Nanobody replacements against an Alphaproteobacteria phosphohydrolase

Target, the phosphohydrolase (possibly one domain of it): MDETQHKRPVPAAGVICFRGDDVLLIRRGAPPREGEWSLPGGRIEWGERAADAALRELREETGCEGEIVGLVDVVDGLLGERHYLLVDYAVRWTSGVPTAGDDAREARFAAPAELAGLGLWSETLRVIEAARALMR

Starting nanobody, numbered sequentially along the chain: EVQLVESGGGLVQAGGSLGLSCSASGLTFSRYNMGWYRQAPGKQREFVARINIDSNTNYADTVKGRFTISRDNAKNTVYLQMNSLKPEDTAVYYCSSYDLDDNAYWGQGTLVTVSS

Backbone model:
Amino acid sequence: MDETQHKRPVPAAGVICFRGDDVLLIRRGAPPREGEWSLPGGRIEWGERAADAALRELREETGCEGEIVGLVDVVDGLLGERHYLLVDYAVRWTSGVPTAGDDAREARFAAPAELAGLGLWSETLRVIEAARALMR
Amino acid sequence: EVQLVESGGGLVQAGGSLGLSCSASGLTFSRYNMGWYRQAPGKQREFVARINIDSNTNYADTVKGRFTISRDNAKNTVYLQMNSLKPEDTAVYYCSSYDLDDNAYWGQGTLVTVSS
């Protein structure tokens, strides 16, 4: 069966992990997205709960552990020829020193003042602020 | 068929400026993040600059303050303005378009030579 006849959104979980006011970000280490900052996250696997995917991706990409505070939003990423369905969770950091996974070059907490200069997608900036409100 | 075609490369003296452009066809340009990479002979391709669909930008540390990326969605074109060029900027410069899944299209490249 031709996959183009059965295109479906790609479900992914995103993690907005806070330590105090700072938010955890990763930086891509290889082309085509070398140097790109983004939230930790990735595809939800078959049979995996979205919240579990969020915490798994947090650990895999950053070495950090956290506690789900709540669902922030479901965001449609219409990028290139893809439709991403991004399920974003607000997470409170509990342990771990940010350590980049094999595919990332850097993982670190970024202060609020830094965010505008990192080239983040406008929806990423919006959900970070929405997540911050949930942390209260 | 997606095609990315770079132009504007050439020979320039150190301290000079050069503007590159990349025309895209066969894609919905406004839906793609765009980037520039470069490769010197015998070296790995390295990141130079990117501009996302919101026109937010990011630069390699080695070019910050000297290079400016921009896009014109009406012309399906991304630009790289290079100022204060140094001999170490000598490379083939590649335009790229990409999404979140590492799917990328690449141009053929345009040579920039910076003489001292």
């Amino acid at each position: 069966m031709d996959e183009t006849q059965h295109k479906r959104p790609v479900p992914a979980a995103g993690v907005i992990c806070f330590r105090g006011d700072d938010v955890l970000l990763i930086r891509r280490g290889a082309p085509p997205r070398e140097g790109e900052w983004s939230l930790p996250g990735g595809r939800i696997e078959w049979g995996e709960r979205a919240a579990d995917a969020a915490l798994r991706e947090l650990r895999e990409e950053t070495g950090c552990e956290g506690e789900i505070v709540g669902l922030v939003d479901v965001v449609d990423g219409l990028l290139g020829e893809r439709h991403y369905l991004l399920v974003d969770y607000a997470v409170r950091w509990t342990s771990g020193v940010p350590t980049a996974g094999d595919d990332a070059r850097e993982a670190r907490f970024a202060a609020p003042a830094e965010l505008a200069g990192l080239g983040l997608w406008s929806e990423t900036l919006r959900v970070i602020e929405a997540a911050r409100a949930l942390m209260r | 068929e997606v095609q990315l075609v770079e132009s504007g490369g050439g020979l320039v003296q150190a301290g000079g400026s050069l503007g590159l452009s990349c025309s895209a066809s066969g894609l919905t340009f406004s839906r793609y993040n765009m980037g520039w990479y470069r490769q010197a002979p015998g070296k790995q391709r390295e990141f130079v600059a990117r501009i996302n669909i919101d026109s937010n930008t990011n630069y390699a540390d080695t070019v910050k303050g000297r290079f400016t990326i921009s896009r014109d969605n009406a012309k399906n074109t991304v630009y790289l303005q290079m100022n204060s060029l140094k001999p170490e900027d000598t490379a083939v410069y590649y335009c790229s378009s990409y999404d979140l899944d590492d799917n990328a299209y690449w141009g053929q490249g345009t040579l920039v030579t910076v003489s001292s």

Nothing here is measured in a lab: the structures and the verdict on each effect are computed predictions.

Trial 1. Tyr59 to Val and Asp101 to Ser leave computed binding about level, so the starting design remains the running best. In CDR3, Asp101 forms salt bridges with target Arg43 and Arg82 and hydrogen-bonds to Tyr84, whereas Ser only grazes that area. Position 59, in CDR2, goes from no lasting contact to brushing target Arg27. The contacts don't explain why losing the salt bridges costs so little.

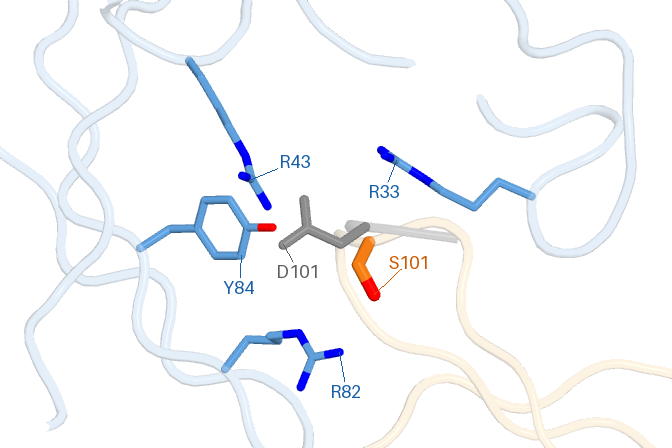
Asp101 to Ser near target Arg33, Arg43, Arg82 and Tyr84, with the old side chain gray, the new one orange and target residues blue. Each close-up shows one of several predicted models, with close polar atoms joined by dashes; the description keeps to bonds found in a majority of the models.

Trial 2. Arg31 to Glu and Leu100 to Tyr have a negative predicted effect, and the variant has no reliable placement. Arg31 in CDR1 rests on target Leu78 and Gly80 and hydrogen-bonds to the backbone of Gly80 and Arg82, while Leu100 lies against target Leu79 and Tyr84. Reversing the charge near target Glu81, or putting a hydroxyl into a greasy patch, could each be responsible.

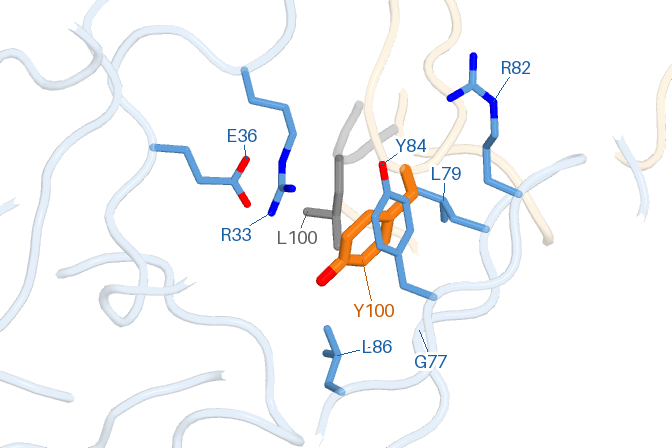
Leu100 to Tyr, with target Arg33, Leu79, Tyr84 and Leu86.

Trial 3. With Asp102 to Glu, computed binding goes up, and this becomes the running best. Asp102 touches target Pro32 and pairs with Arg33; Glu, one methylene longer, pairs with target Arg82 instead. Nearby, binder Asp99 gains contact with target Tyr84 and Leu100 with target Arg33, although a few contacts elsewhere lapse. The extra reach plausibly lets CDR3 settle better among these arginines.

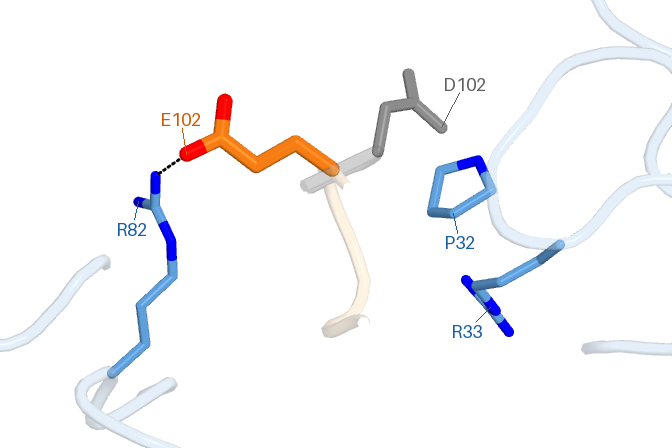
Asp102 to Glu, with target Pro32, Arg33 and Arg82.

Trial 4. Asp54 to Val and Asp101 to Val send computed binding sharply down. Asp54 in CDR2 hydrogen-bonds to the side chain and backbone of target Ser122, and Asp101 engages target Arg43, Arg82 and Tyr84. Valine's side chain offers neither charge nor hydrogen bonds, and no dependable pose emerges. The damage can't be divided between the two sites.

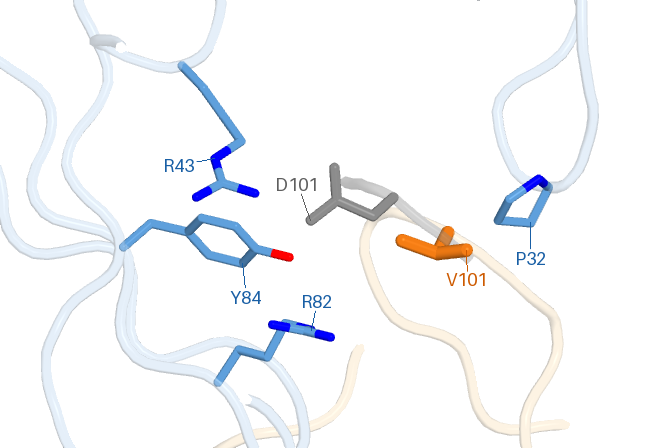
Asp101 to Val, with target Pro32, Arg43, Arg82 and Tyr84.

Trial 5. For Tyr98 to Arg with Tyr105 to Phe, the predicted effect is strongly negative. Tyr98 lies against target Pro32 and Arg33, and Tyr105 hydrogen-bonds to target Glu81. The variant's position is uncertain, but Arg would trade a ring for a positive charge beside that target arginine, and Phe lacks the hydroxyl. Either might contribute.

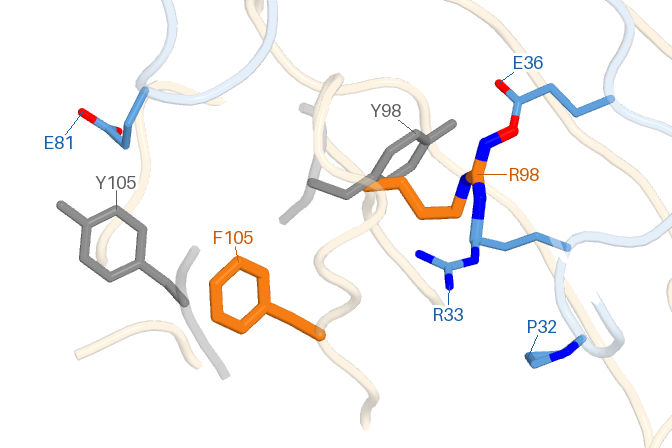
Tyr98 to Arg and Tyr105 to Phe, with target Pro32, Arg33, Glu36 and Glu81.

Trial 6. Tyr98 to Trp, on its own, brings computed binding down. Tyrosine's packing on target Pro32 and Arg33 gives way to a complex too uncertain to read. Since Trp is also aromatic, one possibility is that the loop, with its present neighboring residues, cannot accommodate the larger ring.

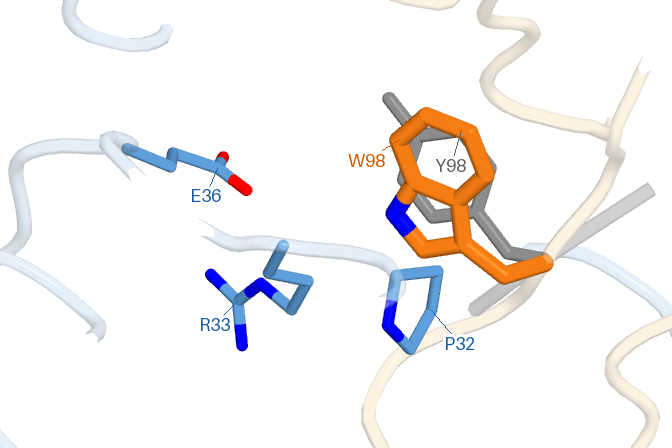
Tyr98 to Trp, with target Pro32, Arg33 and Glu36.

Trial 7. Asp101 to Asn and Asn103 to Gln produce a large drop in computed binding, with no trustworthy pose. Asn keeps the shape of Asp but loses the charge that pairs with target Arg43 and Arg82, while Asn103 only skims target Pro32. Blaming the charge is tempting, but the variant with uncharged Ser101 holds level in trial 1, so the contacts leave this loss unexplained.

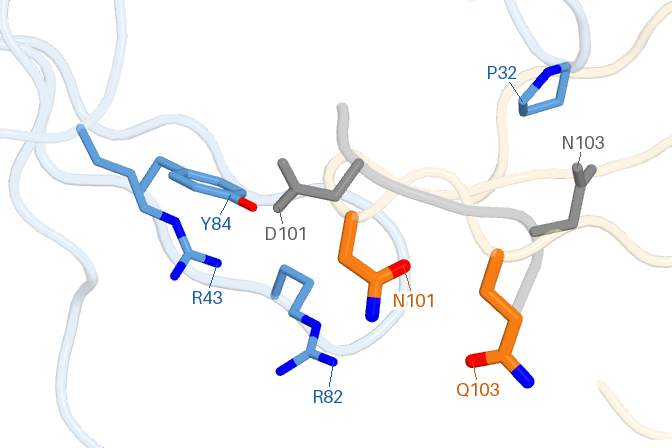
Asp101 to Asn and Asn103 to Gln, with target Pro32, Arg43, Arg82 and Tyr84.

Trial 8. Tyr98 to Trp comes with Asp99 to Ala, and the predicted effect is positive; both carry into the running best. Trp keeps the packing on target Pro32 and Arg33 and adds a hydrogen bond to target Glu36, which loses its salt bridge with binder Arg50. Position 99 gives up target Arg82 and Tyr84 for a nonpolar contact with Leu79, and binder Thr28 gains hydrogen bonds to target Glu81. Ala99 is the only difference from trial 6, so it is what rescues Trp98, perhaps by giving the loop room to adjust.

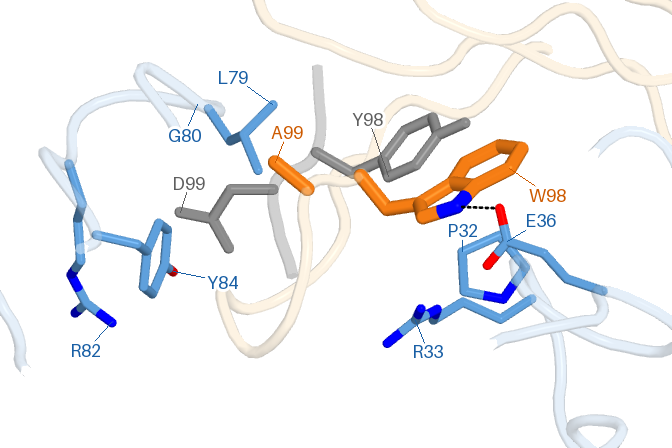
Asp99 to Ala and Tyr98 to Trp, with target Pro32, Arg33, Glu36, Leu79 and Arg82.

Trial 9. Computed binding goes down after Tyr32 to Phe and Leu100 to Ile. In CDR1, Phe still sits on target Gly80 and Glu81 but drops tyrosine's hydrogen bonds to Glu81. Ile keeps the packing on target Leu79 and Tyr84, yet its backbone hydrogen bond moves from target Arg33 to Tyr84, and binder Asp101 loses its own bond to Tyr84. Branching close to the backbone may disturb CDR3, though the missing hydroxyl could also matter.

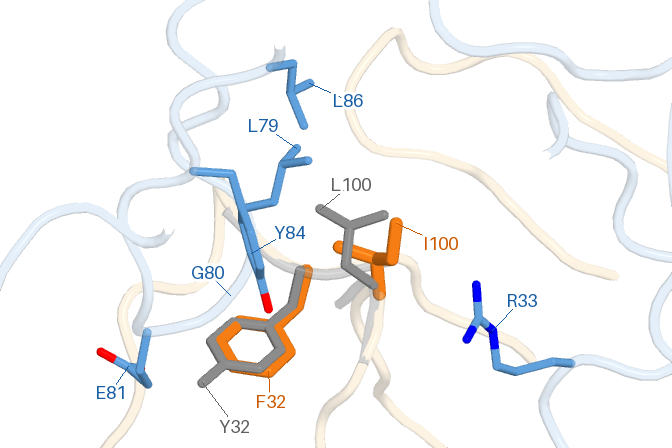
Leu100 to Ile and Tyr32 to Phe, with target Arg33, Leu79, Gly80, Glu81 and Tyr84.

Trial 10. Tyr32 to Ala and Glu102 to Asp make no real difference to computed binding, and the running best stands. The nanobody does shift. Ala32 touches target Leu79 in place of Gly80 and Glu81, while position 102 leaves the target's Gly80 to Arg82 stretch to pair with Arg28 and rest on Pro32. Binder Val2, Leu27 and Phe47 pick up contacts, which may offset those lost.

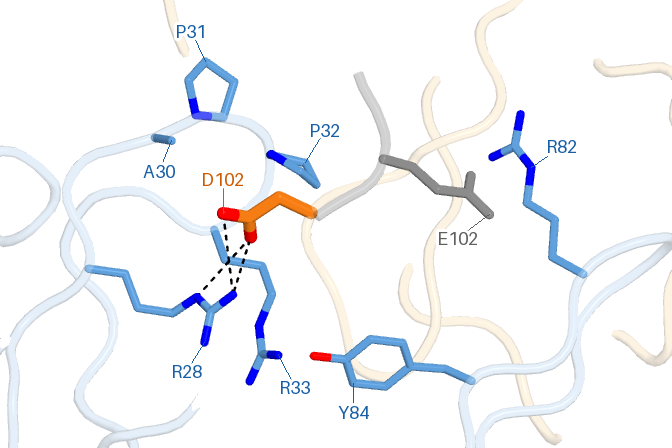
Glu102 to Asp, with target Arg28, Pro32, Arg33 and Arg82.

Trial 11. The predicted effect of Arg50 to His is neutral, and it is not kept. This CDR2 arginine hydrogen-bonds to the backbone of target Glu34 and lies against Glu36. His does both, adding a bond to the target's Pro32 backbone and packing on Arg33. That suggests hydrogen bonding to this target loop is enough, without a full positive charge.

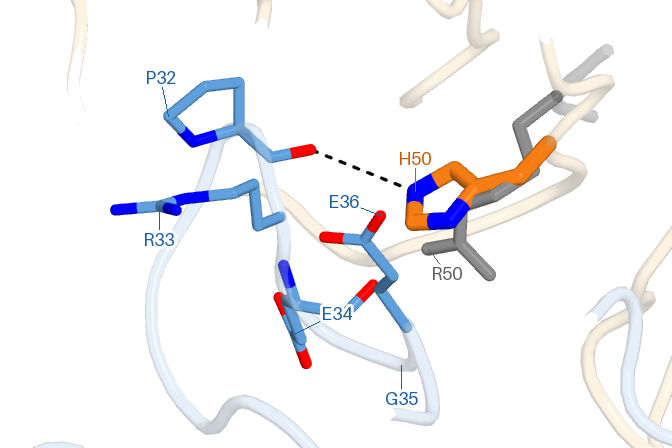
Arg50 to His, with the target stretch from Pro32 to Glu36.

Trial 12. Arg50 to Asp together with Asp101 to Trp lowers computed binding. Asp50 loses hold of the target, as might be expected of a short acid near target Glu34 and Glu36. Trp101 finds broad packing on target Ala12, Gly41, Gly42, Tyr84 and Leu86, but gives up the salt bridges to Arg43 and Arg82. The added nonpolar surface apparently does not cover the combined losses.

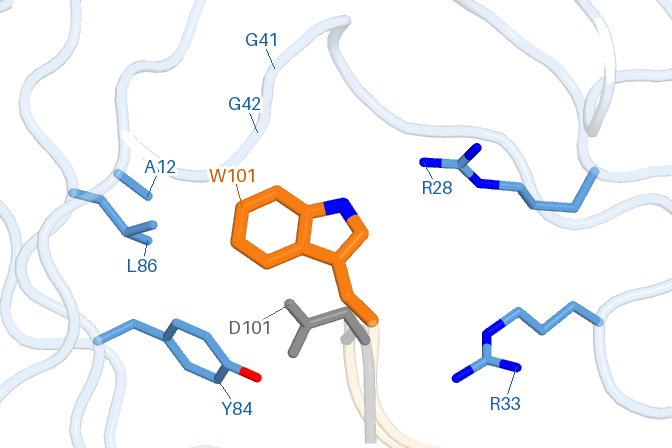
Asp101 to Trp, with target Ala12, Gly41, Gly42, Tyr84 and Leu86.

Trial 13. Asp54 to Leu and Ala104 to Gly have a strongly negative predicted effect and leave the pose unresolved. Leu cannot supply the side-chain hydrogen bonds that Asp54 makes to target Ser122. Gly removes the methyl that Ala104 sets against target Pro32 and may loosen CDR3. The result echoes trial 4, but again position 54 does not change alone.

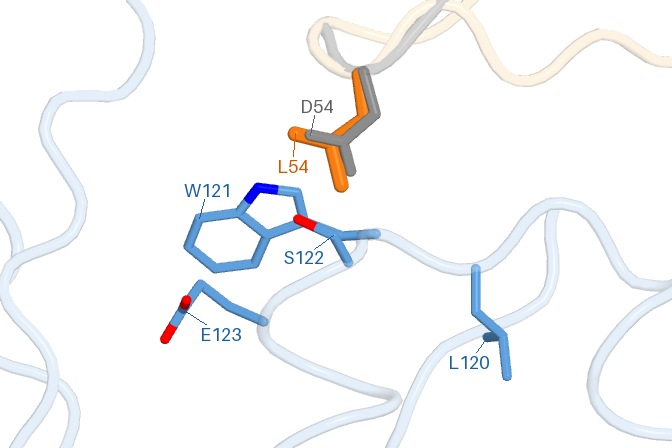
Asp54 to Leu, laid onto the earlier design's pose, with target Leu120, Trp121, Ser122 and Glu123.

Trial 14. With Leu100 to Phe and Glu102 to Asp, computed binding holds steady, so neither carries forward. Phe keeps the backbone bond to target Arg33 and the packing on Tyr84, exchanging Leu79 for Leu86. Asp102 forms a salt bridge with target Arg82 but no longer packs against Gly80 and Glu81. Both replacements may be harmless, or a gain may cancel a loss.

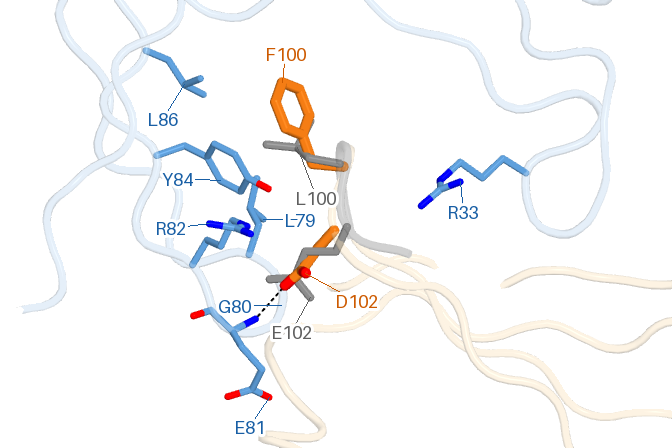
Glu102 to Asp and Leu100 to Phe, with target Leu79, Glu81, Arg82, Tyr84 and Leu86.

Trial 15. Computed binding falls steeply for Asp54 to Thr plus Asp101 to Arg, and no credible pose is found. Thr has a hydroxyl but may be a poor substitute for the carboxylate that holds target Ser122. Arg101 would bring positive charge to where Asp pairs with target Arg43 and Arg82, so repulsion is a reasonable but unisolated suspect.

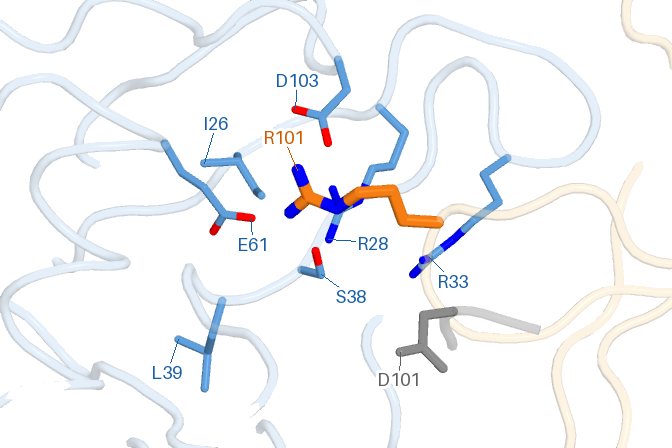
Asp101 to Arg, laid onto the earlier design's pose, with target Ile26, Arg28, Arg33, Ser38 and Glu61.

Trial 16. Asp54 to Glu and Leu100 to Phe push computed binding up, giving a new running best. Glu preserves the hydrogen bonds to target Ser122 and also packs on Trp121, which binder Ile53 stops touching. Phe retains leucine's contacts with target Arg33, Leu79 and Tyr84 and extends to Leu86. A longer acid and fuller coverage of the nonpolar patch are both plausible gains, and neither is tested alone.

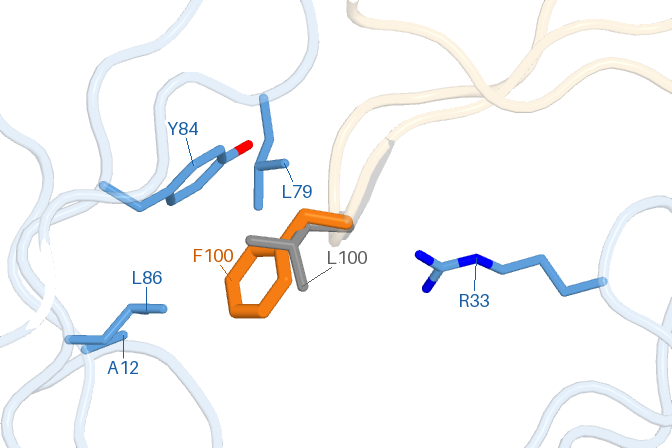
Leu100 to Phe, with target Ala12, Arg33, Leu79, Tyr84 and Leu86.

The overall best is the trial 16 design, carrying Glu54, Trp98, Ala99, Phe100 and Glu102. Its computed binding is far above the start's, although confidence in the predicted interface is only moderate.

Final sequence: EVQLVESGGGLVQAGGSLGLSCSASGLTFSRYNMGWYRQAPGKQREFVARINIESNTNYADTVKGRFTISRDNAKNTVYLQMNSLKPEDTAVYYCSSWAFDENAYWGQGTLVTVSS

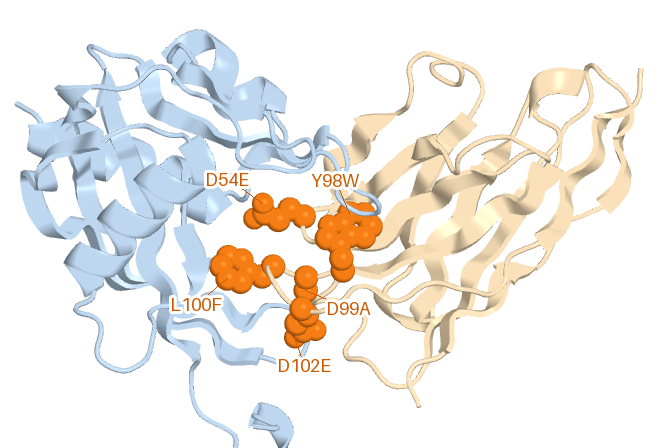
The whole final complex, with the target pale blue, the binder pale orange and side chains that differ from the start as orange spheres.

For this target, the predictions favor an interface centered on CDR3. Binder Trp98, paired with a small Ala99, covers target Pro32 and Arg33, while framework Tyr37 and Trp106 rest on target Pro31 and Pro32. Position 100 suits Phe or Leu against the target's Leu79 and Tyr84 patch. Acids at 101 and 102 meet target Arg43 and Arg82, although Ser101 and Asp102 each appear in variants that hold level.

In CDR2, the predictions favor an acid at 54 facing target Ser122, and Arg or His at 50 to hydrogen-bond to the backbone around target Glu34. In CDR1, Thr28, Arg31 and Tyr32 hold the target's Leu78 to Glu81 stretch, though Tyr32 can go when the pose shifts.

The clearest thing to avoid is Trp98 with Asp99 still in place. The other warnings come from paired replacements and are less certain: Val, Leu or Thr at 54; Val, Asn, Trp or Arg at 101; Tyr or Ile at 100; Arg at 98; and acids at 31 or 50.